A minibinder for an archaeal L-threonylcarbamoyladenylate synthase

How does a small protein hold on to a surface where greasy side chains sit right beside charged ones? Covering a nonpolar patch usually pays, but taking water away from a neighboring charge has a cost unless that charge finds a partner. That was the problem at this site, which is spread over helices, strands and loops of an archaeal L-threonylcarbamoyladenylate synthase.

Here is the target: MTANAARLIIGGGVVVYPTETVYGLGANALDEQAILRVFQIKKRPLDMPIFLAVSSFEMLDKVADVSSEDRVLLERLLPGPVSVLVRKRDVVPDILTAGSPLVGIRFPDHEIAQKIIDRTGPITSTSANRTGSPAPTSASEVAREIADRVDLVMDAGKCRYAKASTLLDLGKREVIRSGAGIESVLEAIS

And here is the starting minibinder, 63 residues long: MDEREYRYLRRQLHRLMRLRRQLGINWGGDDDDDDDDEDDSEKRRRKRRLTRKIHRIVDRILE

Predicted structure:
């Protein structure tokens, strides 16, 4: 249930949630202690930034500073299986971005994820696995060491793309990592 | 923990993260073995020391 997941996140919890790419670990992306909990669960180095997910362009504007030219490009790509690297606003904690002025943003093309984020505001966007292990594409693929440490594992079946998003540095028009959505990204930045 | 201790630990965490950032940010690649440059070995030792200090503070904050 999306309402239960949202209540847990608002209360400082961590939830495994579905997207069109892979299952993610969701916590309040603006709450430093919740963010640190996600790093701890994943055994993720703090020099590896965690992205955030939004469910509307209005929410994106509250966390990112995007030029009108870049905004046109975003509207061609999002929602969708693409992560964009953009200048963050001060509300985004530095711990999330490893101190970078940039933040990675997802706008998932997934009804359940959007409904959660609509209620919670921005949540962490990172695959639901320990660092170095494969990202889960179904709820059954979420390892016990993750499942035992979160407050809820949602099951919405297999992810449509079953692979990581493409990562685009928006300001540089540069693909950093190729993944789901790469064809759309290459067309849009050409 | 009390609010004063939390604020102190949070300040130390942010200072250490700023120092750590100067050594590079990993935007989504695993830490593959770098080339074998000798200058990189000192950089790796500094990364490990800062990472350990940062993790100790994080553990304290979350405990």
């Amino acid at each position: 249930m999306t309402a239960n997941a949202a209540r847990l996140i608002i209360g400082g919890g961590v939830v495994v949630y579905p997207t069109e790419t892979v299952y993610g670990l969701g916590a309040n992306a603006l709450d430093e202690q919740a963010i640190l909990r996600v790093f701890q669960i994943k055994k993720r180095p703090l020099d590896m930034p965690i992205f955030l997910a939004v469910s509307s362009f209005e929410m994106l504007d509250k966390v990112a500073d995007v030029s009108s030219e870049d905004r046109v490009l975003l509207e061609r790509l999002l929602p969708g299986p693409v992560s964009v690297l953009v200048r963050k606003r001060d509300v985004v904690p530095d711990i999330l971005t490893a101190g970078s002025p940039l933040v990675g943003i997802r706008f998932p093309d997934h009804e359940i994820a959007q409904k959660i984020i609509d209620r919670t505001g921005p949540i962490t966007s990172t695959s639901a696995n320990r660092t170095g292990s494969p990202a889960p594409t179904s709820a059954s693929e979420v390892a016990r060491e993750i499942a035992d440490r979160v407050d809820l594992v949602m099951d919405a079946g297999k992810c449509r793309y079953a692979k990581a998003s493409t990562l685009l540095d928006l300001g540089k028009r540069e693909v950093i990592r190729s993944g789901a959505g790469i064809e759309s990204v290459l067309e849009a930045i050409s | 923990m009390d609010e004063r201790e939390y604020r102190y630990l949070r300040r130390q965490l942010h200072r250490l993260m700023r120092l750590r950032r100067q050594l590079g940010i990993n935007w989504g690649g695993d830490d593959d073995d770098d080339d074998d440059d000798e200058d990189d070995s000192e950089k790796r030792r500094r990364k490990r020391r800062l990472t350990r200090k940062i993790h100790r503070i994080v553990d304290r904050i979350l405990e």

Whenever I speak of a structure or an effect on binding, I mean something computed, not measured. Each variant was made from the best design so far, which I will call the reference, and compared with it. All mutations were in the binder, and I will mark target residues as such.

1. Let us begin with R20M/N26L. Predicted binding to the target was diminished by it. The pair removed a positive charge from helix 1 and a polar amide from the loop, putting nonpolar side chains in both places. Neither this variant nor the starting design could be placed reliably on the target, so I have no contacts to explain the loss.

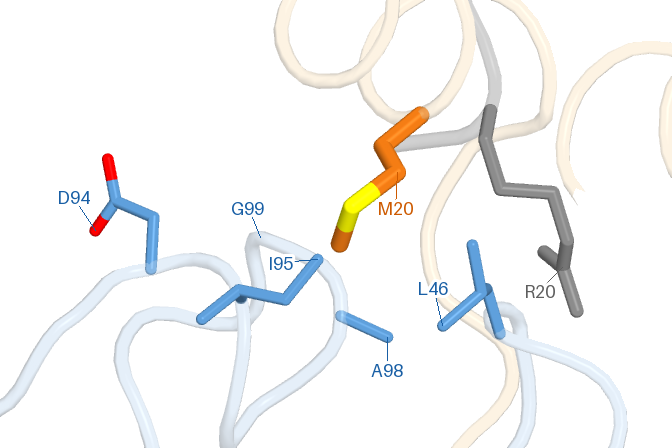
R20M near target L46, I95 and A98, with the old binder laid onto the new pose; in close-ups the old side chain is gray, the new one orange and target residues blue. In every panel, a dashed line is a polar contact in that particular model; a bond that most other predictions lack is treated as absent in the text.

2. Variant G28D/I61L, modelled against the target, showed essentially no change in affinity. It put an acid in place of a flexible loop glycine and reshaped a nonpolar side chain in helix 2. The binder's placement was still uncertain, and the starting design remained the reference.

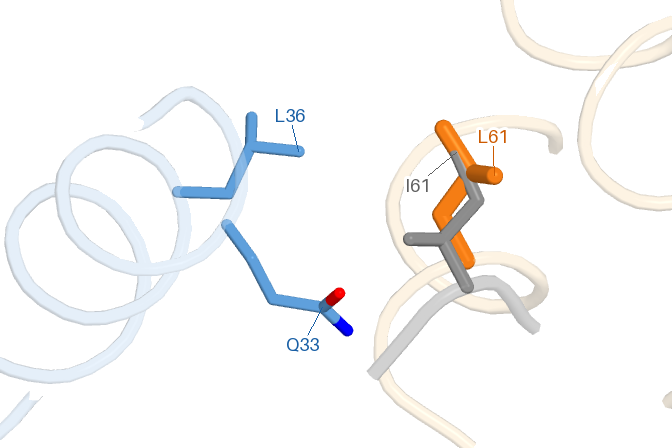
I61L with target Q33 and L36.

3. Engineered into the reference, the R21F/D30H mutations tightened predicted binding. The binder now took up a well-defined position, with F21 in helix 1 resting against target G99, S100 and P101. H30, in the loop, found no lasting partner. An uncharged side chain may have suited that target loop better than arginine, although the two mutations were not tested apart. Both were carried forward.

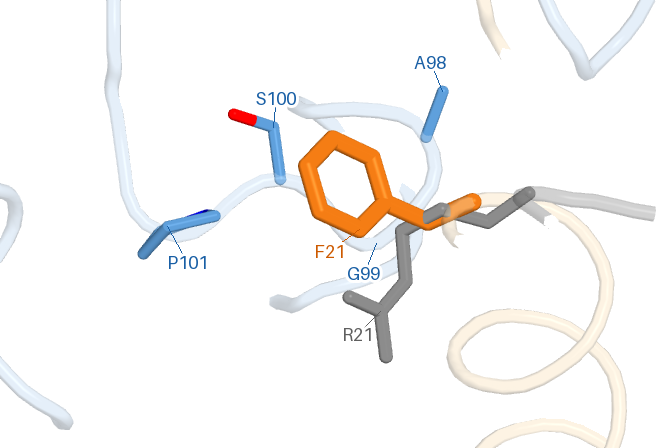
R21F with target A98, G99, S100 and P101.

4. The short version for L13D/I25E: binding was predicted to be worse. In the reference, L13 in helix 1 lay against target I95, and I25 in the loop against target P49 and A98. With acids at both positions, the binder no longer had a reliable placement. Those nonpolar partners presumably offered a carboxylate nothing in return for the water it would lose.

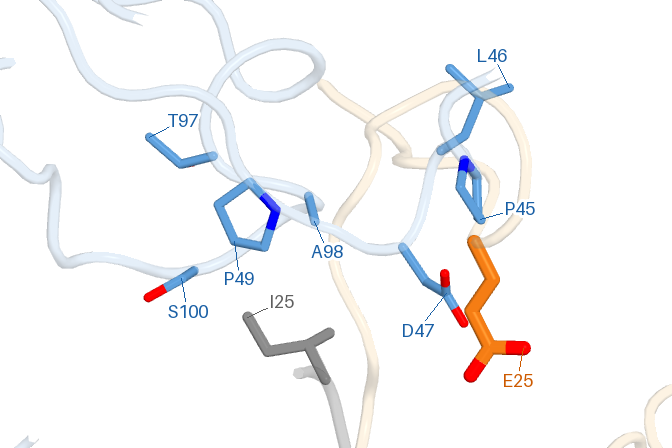
I25E near target D47, P49 and A98, with the variant laid onto the earlier design's pose.

5. Y6F in the binder was predicted to be on par with the reference. This helix 1 ring only grazed target Q33, with or without its hydroxyl, which suggests the hydroxyl contributed little. Tyrosine stayed.

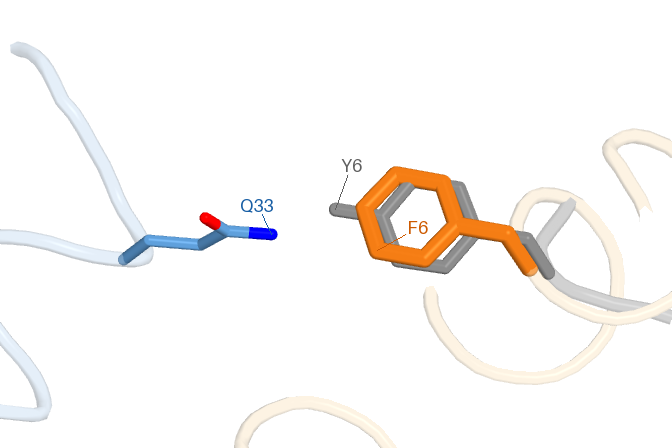
Y6F with target Q33.

6. With M17L in place, computed binding was far stronger than for the reference. This helix 1 methionine had touched target I95 and A98; leucine kept both and added target D94. Helix 2 responded too: T51 gained a hydrogen bond to target D47, while H55 met target P45 and hydrogen-bonded to the backbone of target L46. In helix 1, H14 lost its hydrogen bond to target E32. My reading is that the branched, less flexible leucine seated the whole binder better. This became the reference.

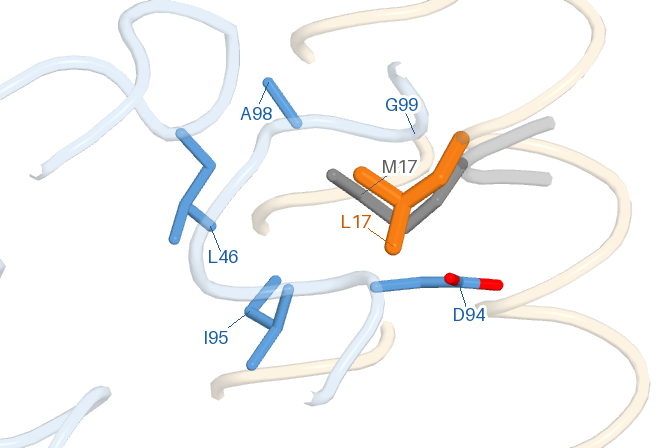
M17L with target L46, D94, I95, A98 and G99.

7. Here we examine I25V/T51S. Modelled binding was diminished by it. The loop valine still reached target P49, but serine in helix 2 only brushed target D47, where threonine had made a hydrogen bond. H55 also lost its hold on target P45 and L46. Each side chain gave up just one carbon, apparently enough in combination to unsettle helix 2. Neither mutation was kept.

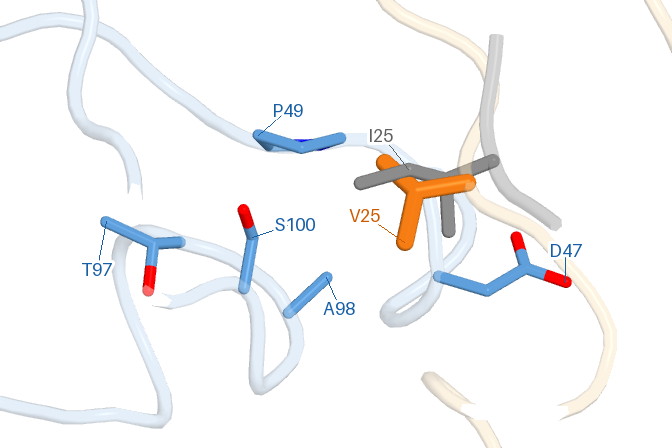
I25V with target P49, A98 and S100.

8. Variant L13E/L62A, set against the target, gave a large loss in predicted affinity. Position 13 traded its nonpolar contact with target I95 for a negative charge near target E32. In helix 2, alanine fell short of target L36 and Q40, which L62 had reached. Repulsion and lost packing could both have contributed, and the reference stood.

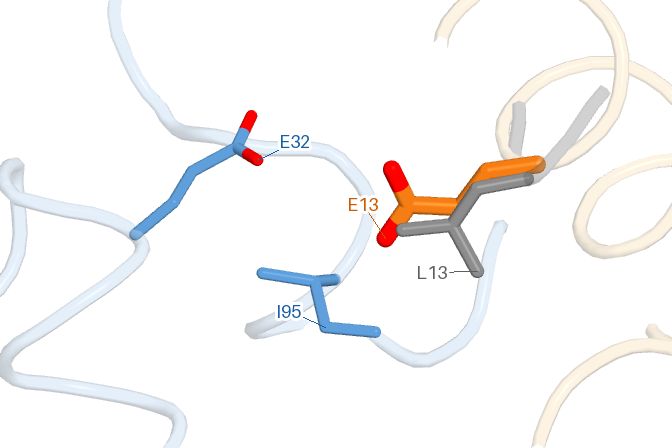
L13E with target E32 and I95.

9. Built into the reference, R20S/I54M tightened computed binding. R20 in helix 1 had formed a salt bridge with target D47, which serine merely skimmed. In helix 2, methionine lay against target L46, as isoleucine had. Elsewhere, L13 reached target L36, and H14 touched target I95 and recovered its hydrogen bond to target E32. Perhaps a better fit along helix 1 outweighed the lost salt bridge, but I cannot credit either mutation alone. Both were carried forward.

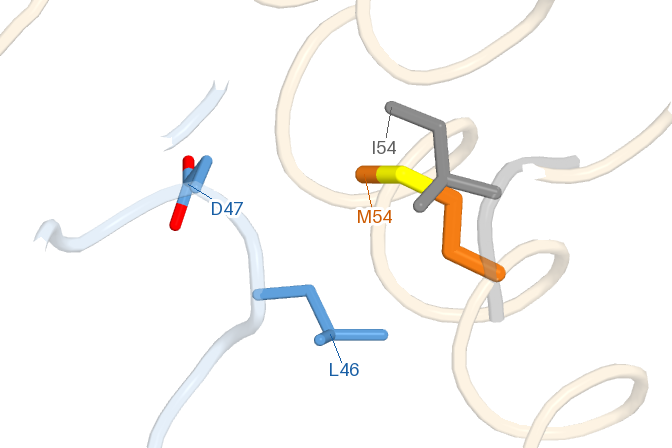
I54M with target L46 and D47.

10. The short version for G29R: no real change in binding was expected. The loop glycine had no lasting contact, and arginine only just reached target M48, while W27 lost touch with target S100. These seem to have been minor changes at the rim, and glycine stayed.

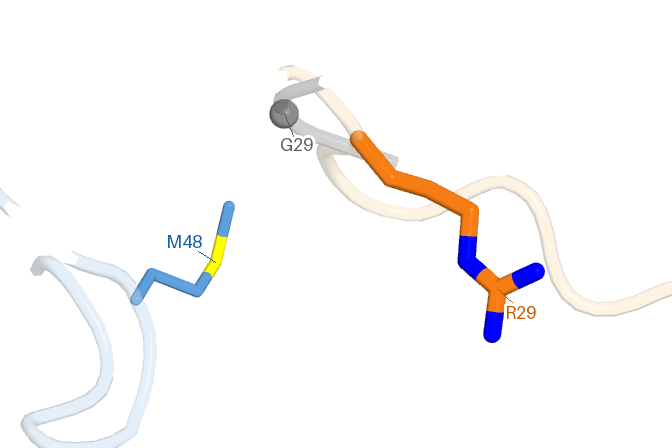
G29R with target M48.

11. H14M/T51F was predicted to make a far poorer binder than the reference. Methionine lay against target D94 and I95 but gave up histidine's hydrogen bond to target E32. The binder's new F51 kept threonine's contact with target P45 and added target D47. The whole binder shifted: L17 left target D94, I95 and G99 for target L46, Y6 hydrogen-bonded to target E32, and F21 reached target A98. The new contacts apparently did not make up for the old, and neither mutation was kept.

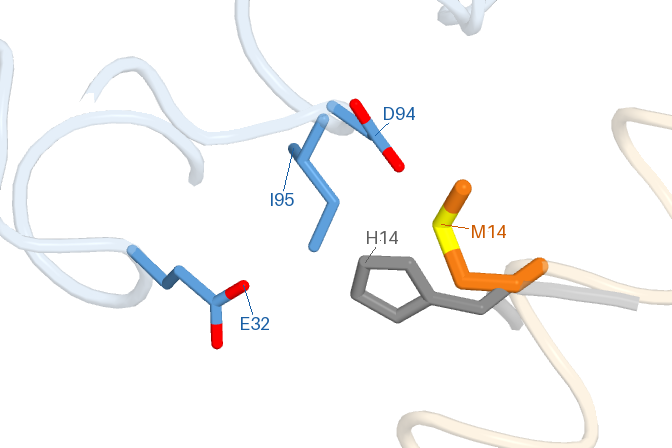
H14M with target E32, D94 and I95.

12. With L13F/M54I in place, predicted binding was far weaker than for the reference. L13 had nestled against target L36 and I95, and M54 against target L46; now no dependable binding arrangement emerged. Earlier designs had docked with I54, so I suspect the ring was too bulky for position 13, though it was never tested alone. The reference was unchanged.

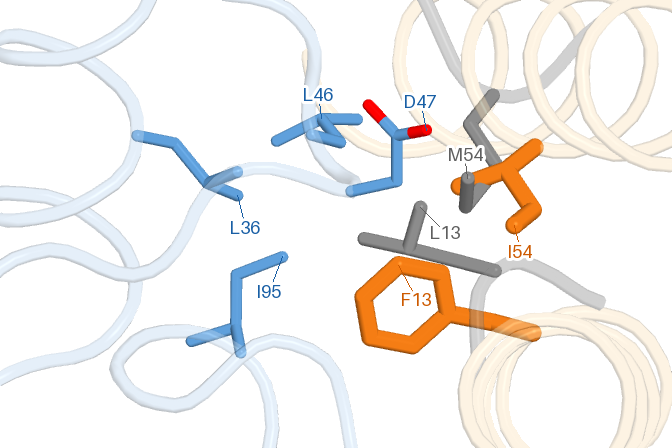
L13F/M54I with target L36, L46, D47 and I95.

13. Now consider K47R/L62V, both in helix 2. Computed binding was diminished by the pair. Arginine preserved the salt bridge that the binder's K47 had made with target D47. Valine still touched target L36 and Q40 but lost target R37. Shorter reach at position 62 is a plausible cause, consistent with the earlier alanine, although both came with a second mutation. The pair was dropped.

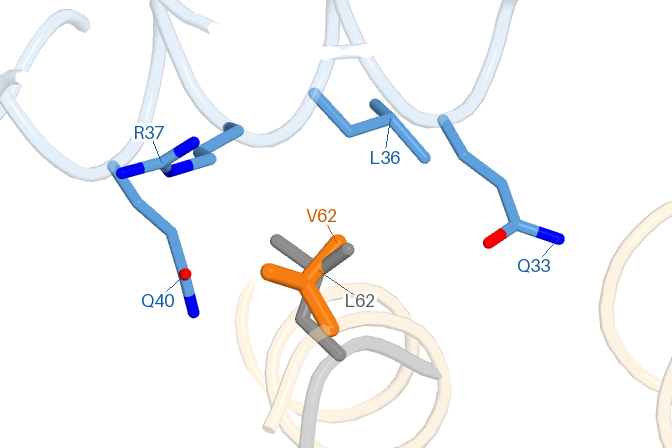
L62V with target Q33, L36, R37 and Q40.

14. Variant F21A/W27F, modelled against the target, showed a gain in affinity. Alanine kept target G99 but let go of target S100 and P101. In the loop, phenylalanine retained tryptophan's contacts with target P49, L85, S100 and L102, losing target F51 and I176. Also gone were K47's salt bridge to target D47 and D59's hydrogen bond to target Q40. These losses do not explain the gain, though they suggest that a ring at position 21 was dispensable. This became the reference.

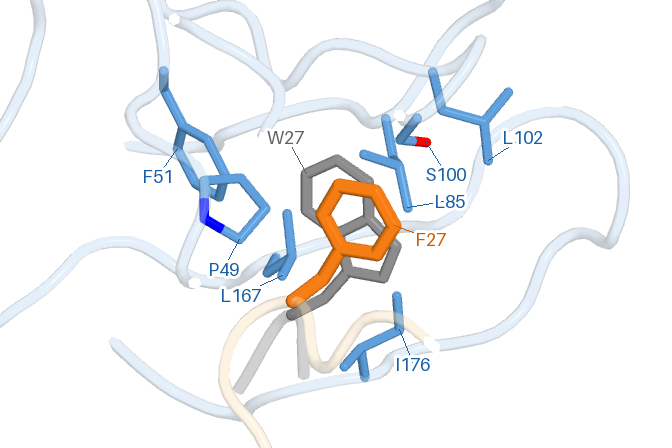
W27F with target P49, F51, L85, L102 and I176.

15. Introduced into the reference, Y6E/L17K greatly loosened predicted binding. Y6 had only grazed target E32 and Q33, and glutamate made no lasting contact. L17 had sat against target D94, I95, A98 and G99, whereas lysine lay by target L46 and D47, and the binder shifted. Helix 2 gained polar contacts with target Q40, R44 and D47, but L13, H14 and A21 lost their links to target I95, E32 and G99, respectively. The charge was probably unwelcome in leucine's largely nonpolar seat. The reference stood.

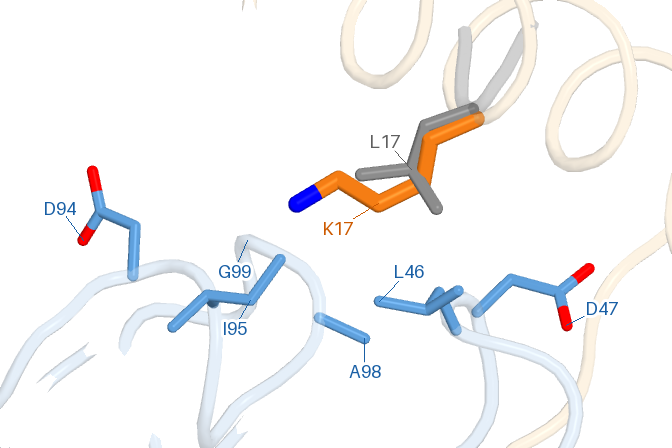
L17K near target L46, D47, D94, I95 and A98, with the old binder laid onto the new pose.

The best design was therefore variant 14. It carried M17L/R20S/R21A/W27F/D30H/I54M relative to the start and was predicted to bind far better, through a well-defined interface.

Here is its sequence: MDEREYRYLRRQLHRLLRLSAQLGINFGGHDDDDDDDEDDSEKRRRKRRLTRKMHRIVDRILE

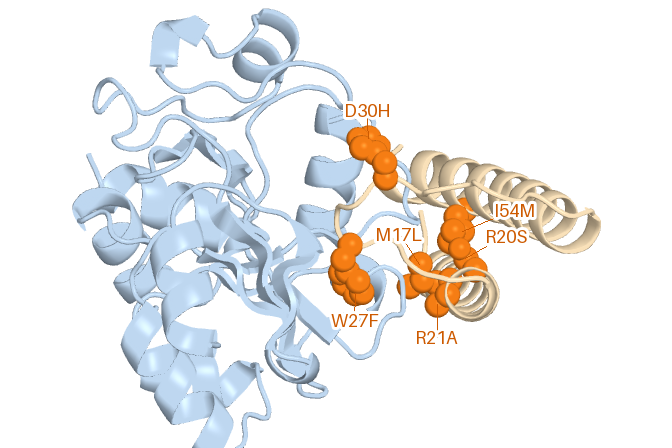
The whole final complex, with the target pale blue, the binder pale orange and side chains that differ from the start as orange spheres.

So what did this target want? In helix 1, the predictions favored leucines at 13 and 17, together covering target L36, I95 and A98, with L17 the one gain traced to a single mutation. Beside them, R10 and H14 gave target E32 a salt bridge and a hydrogen bond, while small residues sufficed at 20 and 21. In the loop, nonpolar I25 and aromatic F27 shared target P49, with the ring extending to target L85 and L102. In helix 2, the favored design laid nonpolar M54, V58 and L62 along target L46 and L36, and used polar T51 and H55 to hydrogen-bond to target D47 and the target L46 backbone.

The warnings came from paired mutations, so hold them more loosely. The predictions disfavored charges at 13, 17 and 25, a large ring at 13, shorter side chains at 25, 51 and 62, and nonpolar replacements for H14 and T51 together. Overall, they favored well-fitted nonpolar side chains with polar partners alongside, and a design with more contacts was not always the better one.